A nanobody against Striga asiatica replication protein A

A tyrosine on a beta strand sits in the middle of this binding site, with phenylalanines and positively charged side chains nearby. The target is the 70 kDa DNA-binding subunit of replication protein A from Striga asiatica, possibly just one domain of it. All structures and binding effects here were computed, and none was measured.

Target sequence: MARFFGTLADVNRATQPFLTLRVVCILESNFELQSNNNIQILFHDEHGSRINAIIRSPSVGLYQDVFKLGKVYVIHNYNVEFNNQRINTTGNRWMLVLNSRTKIYSRAMETFHQH

Starting nanobody: QVQLVESGGGSVQAGGSLRLSCAASGTTDDIRKVGWFRQAPGKEREGVAALIPGLGDTYYADSVKGRFTVSLDNAKNTVYLQMNSLKPEDTALYYCAATTAIVVDDNPNGNYDYWGQGTQVTVSA

In silico complex, binder last:
């Protein structure tokens, strides 16, 4: 299948392009006696649109130390869910779900110039 | 599990060409990056080329840029290294390597989980 690159404006349950995203912040939930830890990431695209992403158990271990603040990644093969977060500062109705099948590429030579 | 088998090595005079093959088997859908490395006697192993199948991007060490080309045949699960304008300093044991890591970069010298046994390339003056 040919690669389809897009922006966050293209994202919904039916349309999931390759996304180029910068990490804005990372929040890890680590409950010492719980097995349901997660990682949450705030991304923005080159147009400044924002989206939340979540990594849930059992995939959390695969993503330890993967994403770095301020770095740019190409991401594909993610799932999309409606963003039911109690506080949603992105203004985006969608949320990305990253798992073991998600493909992530770092661009060592490139970062967004914006912000 | 991923297995890698290199072939196509041999002896050639300077200025000649060779094409190396790296046949992948096992859980090949999990492969995120393939690299070619070489090691001359008494030297450290160095990355010479890399390919990211999902993006199709290719990367080269400066010493081989313009002379070597890496490519992929998805139908055969085989990665090739076309080596042109060969020089005696290209003499080395060449390895194919692959990773299934969740994130990969554009550096030929990255970390790889799976390695082939190597194929010898000898370039005579």
């Amino acid at each position: 299948m040919a690669r389809f690159f897009g922006t966050l404006a293209d994202v919904n349950r039916a349309t999931q392009p390759f996304l180029t995203l910068r990490v804005v912040c990372i929040l890890e939930s680590n409950f010492e006696l719980q097995s349901n830890n997660n990682i949450q990431i705030l991304f923005h695209d080159e147009h400044g649109s924002r989206i939340n992403a979540i990594i849930r158990s059992p995939s959390v271990g695969l993503y330890q130390d993967v994403f770095k603040l301020g770095k740019v990644y190409v991401i594909h093969n993610y799932n999309v869910e409606f963003n039911n977060q109690r506080i949603n500062t992105t203004g985006n109705r969608w949320m990305l779900v990253l798992n073991s099948r998600t493909k992530i590429y770092s661009r060592a030579m490139e970062t967004f110039h914006q912000h | 599990q991923v297995q890698l088998v290199e072939s196509g090595g041999g002896s050639v005079q300077a200025g000649g060409s060779l094409r190396l093959s790296c046949a992948a088997s096992g859980t090949t859908d999990d492969i995120r990056k393939v690299g070619w490395f070489r090691q001359a006697p008494g030297k450290e192993r160095e990355g010479v080329a890399a390919l990211i199948p999902g993006l199709g991007d290719t990367y080269y060490a400066d010493s081989v840029k313009g002379r070597f080309t890496v490519s992929l045949d998805n139908a055969k699960n085989t990665v090739y290294l076309q080596m042109n304008s060969l020089k005696p300093e290209d003499t080395a044991l060449y390895y194919c390597a692959a990773t299934t890591a969740i994130v990969v970069d554009d550096n030929p010298n990255g970390n790889y989980d799976y390695w082939g046994q190597g194929t010898q390339v000898t370039v005579s003056a």

Numbering is sequential along each chain. Each mutant was made from the parent, the best design at that point, and compared with it.

1. The first mutant combined I to V at position 52 and G to R at position 54, both in CDR2, with V to F at position 104 in CDR3. I52 had rested on the target's Y105, G54's backbone had hydrogen-bonded to target R3, and V104 had paired backbones with target I104 and S106 while touching Y105. The combination was predicted to reduce affinity. No reliable pose emerged. Crowding or repulsion from R3 may have contributed, but no replacement could be singled out.

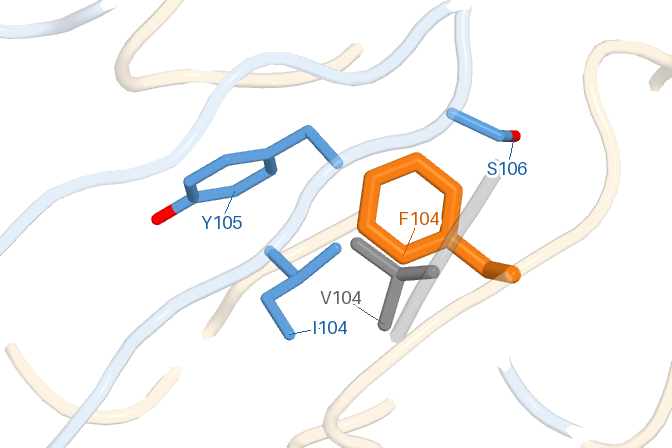
V to F at position 104 beside target I104, Y105 and S106, with the old side chain gray, the new one orange and target residues blue. In every panel, a dashed line is a polar contact in that particular model; a bond that most other predictions lack is treated as absent in the text.

2. Next came V to S at position 104 alone, at that same pairing with the target's strand. The modelled complex seemed more loosely bound, and its pose was uncertain. Serine keeps the same backbone groups, so valine's hydrophobic contact with target Y105 or its preference for strands probably mattered.

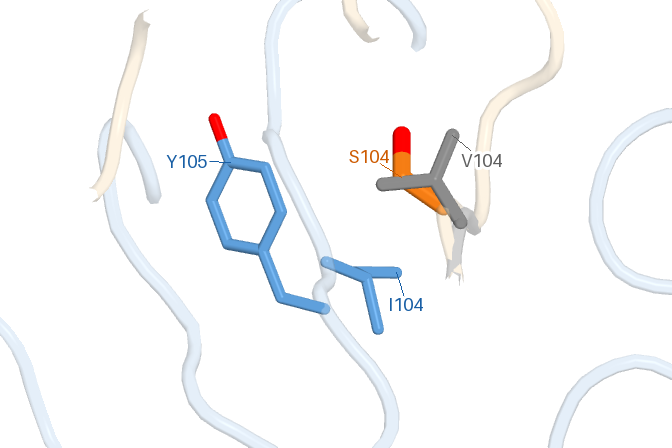
V to S at position 104, with target I104 and Y105.

3. R to S at position 32, in CDR1, removed an arginine that lay against the target's like-charged K103 and hydrogen-bonded to the backbone of target I104. The prediction: essentially no change in binding, so the parent stayed. Serine still touched K103 but lost the hydrogen bond. Binder I102 picked up target L62, while binder V103 left target Y73. Relief from repulsion may have offset the losses.

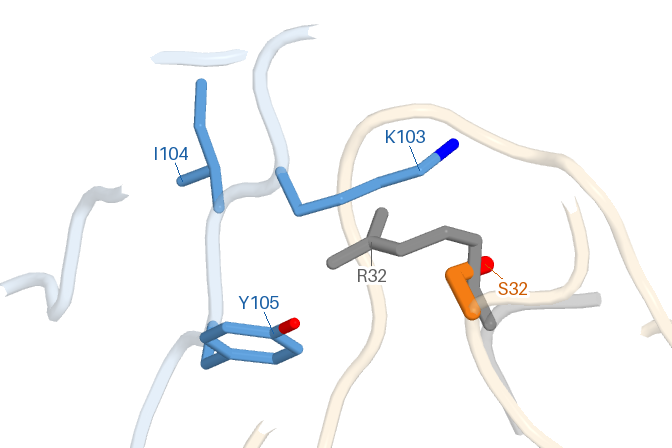
R to S at position 32, with target K103, I104 and Y105.

4. This mutant carried R to E at position 32, L to Y at position 55 and D to S at position 106. R32 had faced target K103, L55 in CDR2 had nestled against target F18 and Y105, and D106 in CDR3 had only grazed target S106, A108 and M109. The nanobody was expected to bind worse. Without a dependable pose, the cause stayed unclear, though placing an opposite charge near K103 evidently did not suffice.

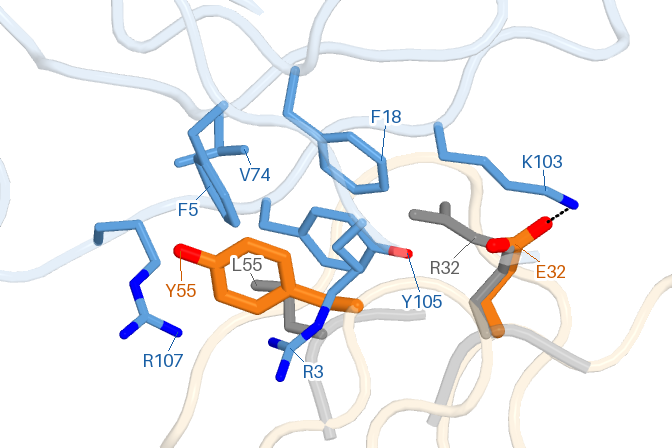
L to Y at position 55 and R to E at position 32, with target residues including F18, K103 and Y105.

5. L to F at position 55 enlarged the side chain beside target F18 and Y105. It was predicted to preserve affinity, and leucine stayed. Phenylalanine kept both contacts and added packing and a backbone hydrogen bond with target R3. Binder D106 reached target R107, but R32 lost its bond to target I104. The aromatic patch apparently accommodated a ring without rewarding it.

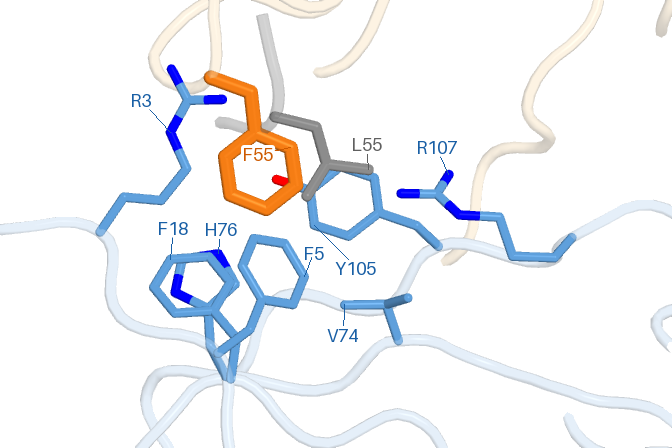
L to F at position 55, with target residues including R3, F18 and Y105.

6. R to K at position 32 kept the positive charge beside target K103 but changed the group that bonded to target I104. With lysine, the computed complex seemed looser and had no trustworthy pose. Lysine may have retained the repulsion, which serine avoided, without matching arginine's hydrogen bonding.

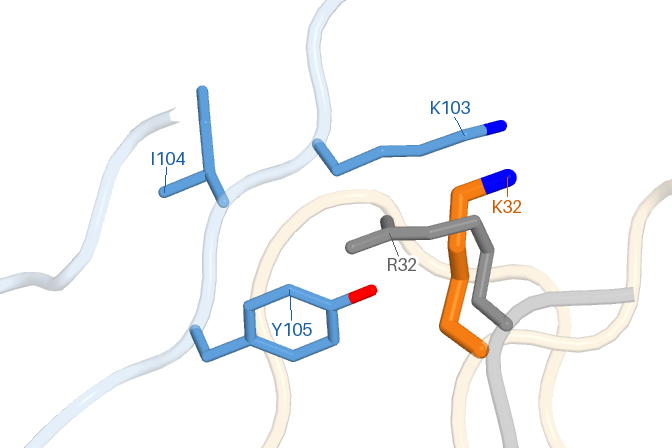
R to K at position 32, with target K103, I104 and Y105.

7. L to I at position 55, Y to V at position 59 and V to D at position 104 came together. L55 had touched target F18 and Y105, Y59 in CDR2 had hydrogen-bonded to target R107, and V104 had lain along the target's strand. The predicted result: a worse binder, with no convincing placement. A charge against Y105 would plausibly be costly, echoing serine at 104, but the other replacements could share the blame.

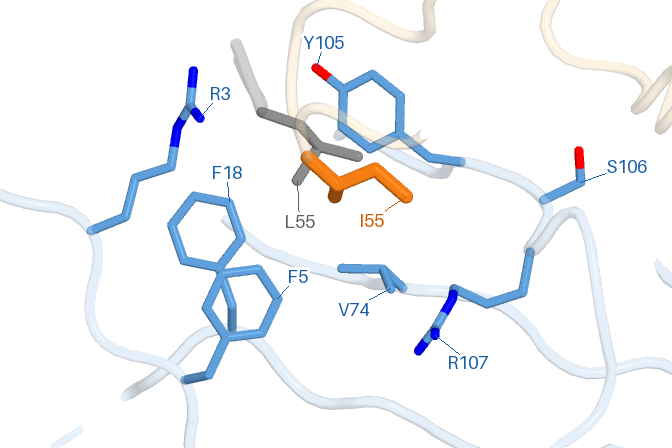
L to I at position 55, with target residues including F5, F18 and Y105.

8. D to Y at position 30 changed a CDR1 residue with no lasting target contact. The mutant was expected to bind about equally well and was not kept. Tyrosine found no steady partner either, probably explaining the tie. Elsewhere, R32's hydrogen bond moved from the backbone of target I104 to that of S100, and binder D57 lost its salt bridge with target R107.

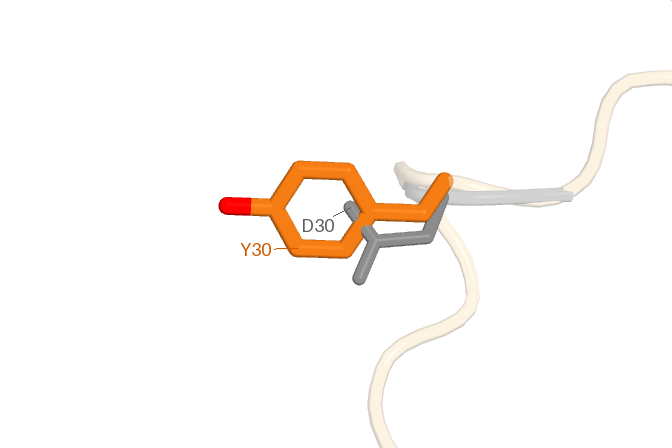
D to Y at position 30, with the old binder overlaid on the new pose and no target residue close enough to draw.

9. D to E at position 106 lengthened the acid that skimmed target S106, A108 and M109. This was predicted to leave affinity about the same, so the parent stood. Glutamate lay against target R107 and formed a salt bridge with it. Exposed ion pairs often gain little because both partners must shed water, which may have applied here.

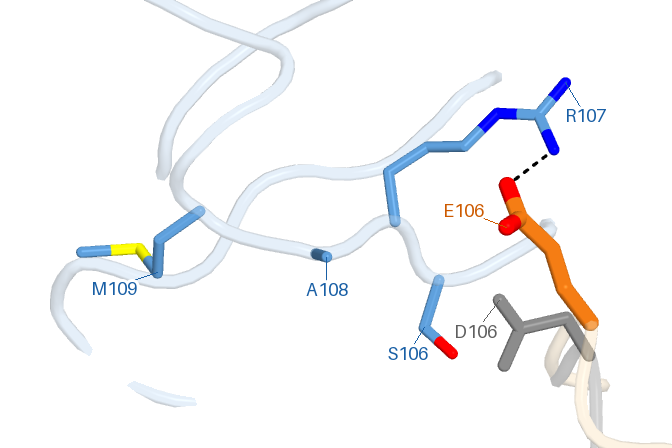
D to E at position 106, with target S106, R107, A108 and M109.

10. D to Q at position 106 put a neutral amide at the same lightly touching spot. The modelled complex seemed just as tightly bound, and aspartate stayed. Glutamine touched target Y105 and hydrogen-bonded to R107, and binder D105 bonded to target S106. However, D57 and Y59 both lost R107, and R32 lost its bond to target I104. Gains and losses may have cancelled.

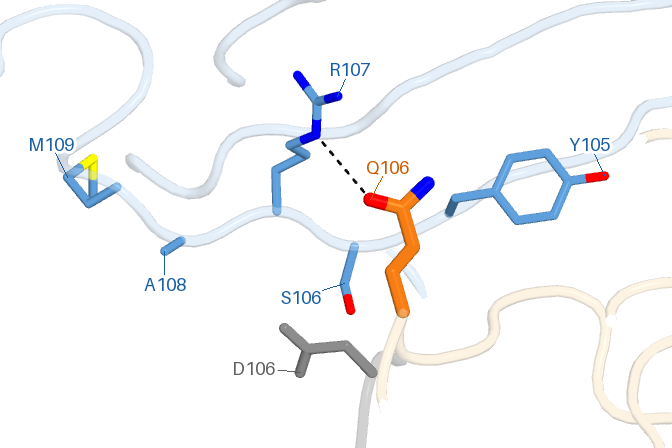
D to Q at position 106, with target residues including Y105, S106 and R107.

11. R to Y at position 32 put a ring where arginine had met target K103 and I104. The prediction: weaker binding, with no credible pose. Since small, neutral serine had been tolerated, the ring's rigid bulk was a likelier problem than the lost charge.

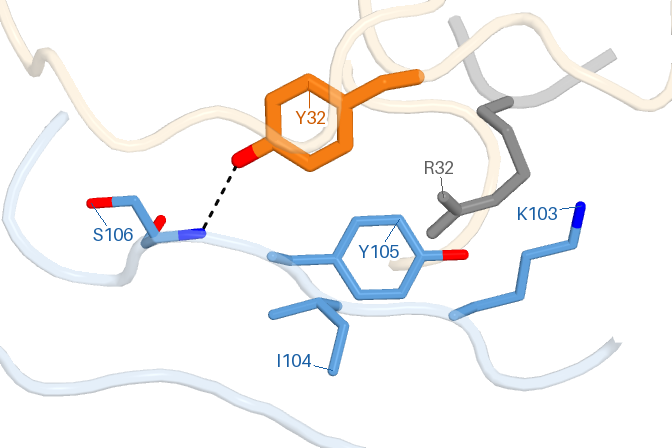
R to Y at position 32, with target K103, I104, Y105 and S106.

12. I to M at position 52 unbranched a side chain resting on target Y105. The nanobody was expected to bind better, and this mutant became the parent. Methionine touched the same tyrosine, so the contacts alone did not explain the gain. A more flexible chain may have settled more comfortably against the ring.

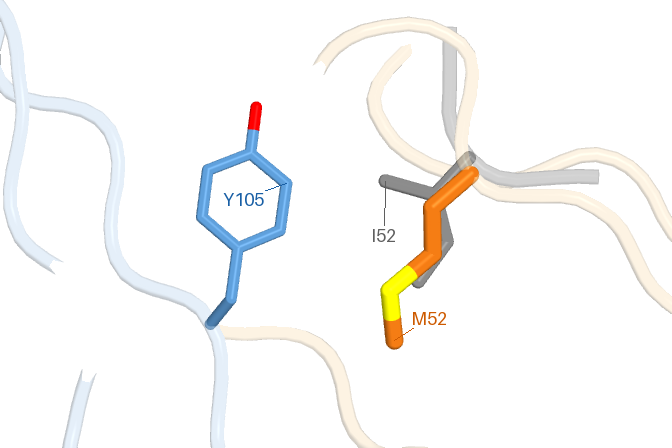
I to M at position 52, with target Y105.

13. CDR2 received P to T at position 53, L to Q at position 55 and D to Q at position 57. In the current parent, the backbones of P53 and L55 bonded to target R3, L55 touched target F5, F18 and Y105, and D57 formed a salt bridge with target R107. The set was predicted to reduce affinity sharply, and no reliable pose remained. Losing proline's rigidity, a hydrophobic contact and a charge together was probably too much, though their shares were unknown.

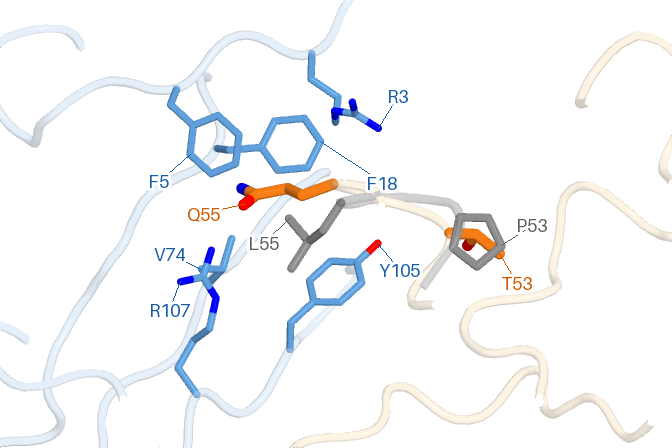
L to Q at position 55 and P to T at position 53, overlaid on the earlier pose, with target residues including R3, F5, F18 and Y105.

14. D to E at position 57 extended the acid paired with target R107. The computed complex seemed more tightly bound, and this became the parent. The salt bridge persisted with no new partner. The extra reach may have improved its geometry.

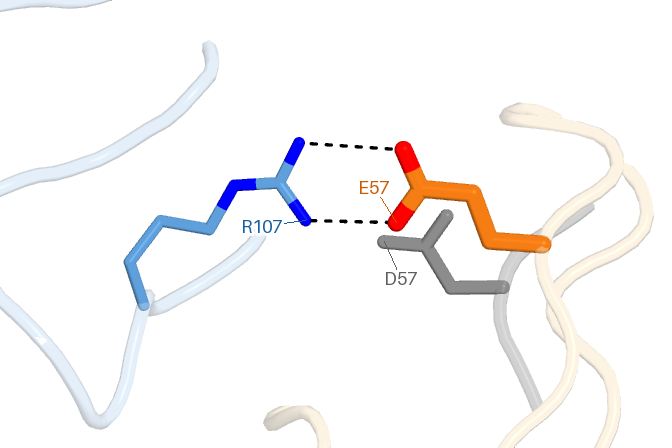
D to E at position 57, with target R107.

15. R to Q at position 32 came with two CDR3 replacements, I to N at position 102 and N to D at position 111. R32 had touched target K103 and Y105 and bonded to I104. Binder I102 had leaned on Y63 in a target helix and paired backbones with target I104, while N111 had no stable contact. The predicted result: a worse binder. Q32 kept only K103, D111 stayed unengaged, and L55 gained target V74. N102 kept the pairing but traded Y63 for a hydrogen bond to the backbone of target T102. That lost hydrophobic contact was a plausible cause, though it was not tested alone.

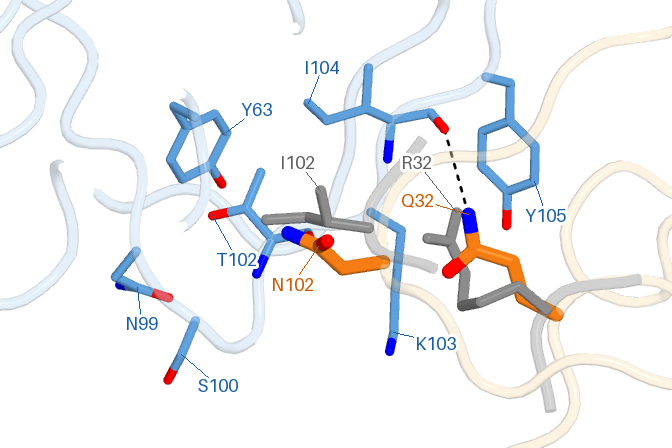
I to N at position 102 and R to Q at position 32, with target residues including Y63, T102, K103 and I104.

16. R to Q at position 32 was combined with M to L at position 52 and T to N at position 99. R32 had met target K103, I104 and Y105, M52 had rested on Y105, and T99 in CDR3 had no regular partner. This mutant was expected to bind better and became the parent. Q32 touched K103 without a like charge, L52 kept Y105, and N99 made no steady contact. Y59 regained target R107, while D106 lost a bond to the backbone of target A108. Less repulsion or a better fit on the tyrosine may have helped, but no replacement was isolated.

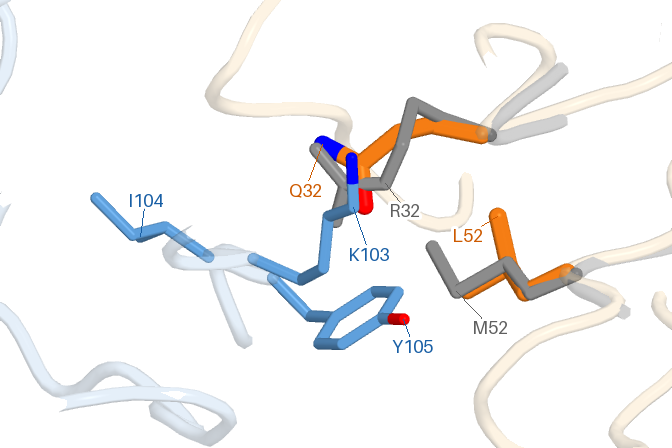
R to Q at position 32 and M to L at position 52, with target K103, I104 and Y105.

That mutant was the best overall, differing from the start by Q32, L52, E57 and N99. It was predicted to bind far better than the starting nanobody, with moderate confidence in the modelled interface.

Final nanobody: QVQLVESGGGSVQAGGSLRLSCAASGTTDDIQKVGWFRQAPGKEREGVAALLPGLGETYYADSVKGRFTVSLDNAKNTVYLQMNSLKPEDTALYYCAANTAIVVDDNPNGNYDYWGQGTQVTVSA

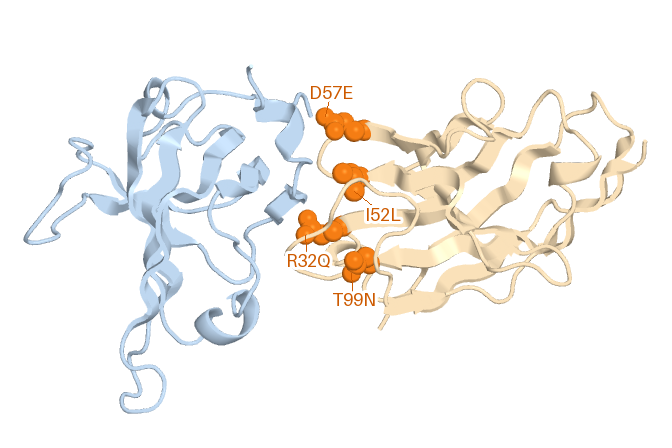
The final complex, with the target pale blue, the binder pale orange and side chains that differ from the start as orange spheres.

The predictions favored a binder whose CDR3 ran along the target's strand, with hydrophobic I102, V103 and V104 covering target Y63, V66, Y73, I104 and Y105. In CDR2, they favored methionine or leucine at 52 against Y105, and leucine or phenylalanine at 55 on the aromatic patch. The best design also kept P53 and G54 for backbone bonds to target R3, and met target R107 with glutamate at 57 and tyrosine at 59.

Beside target K103, a modest neutral side chain at binder position 32 looked suitable, while lysine and tyrosine were disfavored. Serine at 104 was also one to avoid, and polar residues at 55 or 102 were suspect, though tried only in combinations. Single replacements at the peripheral positions 30 and 106 brought no predicted gain, even when they added contacts.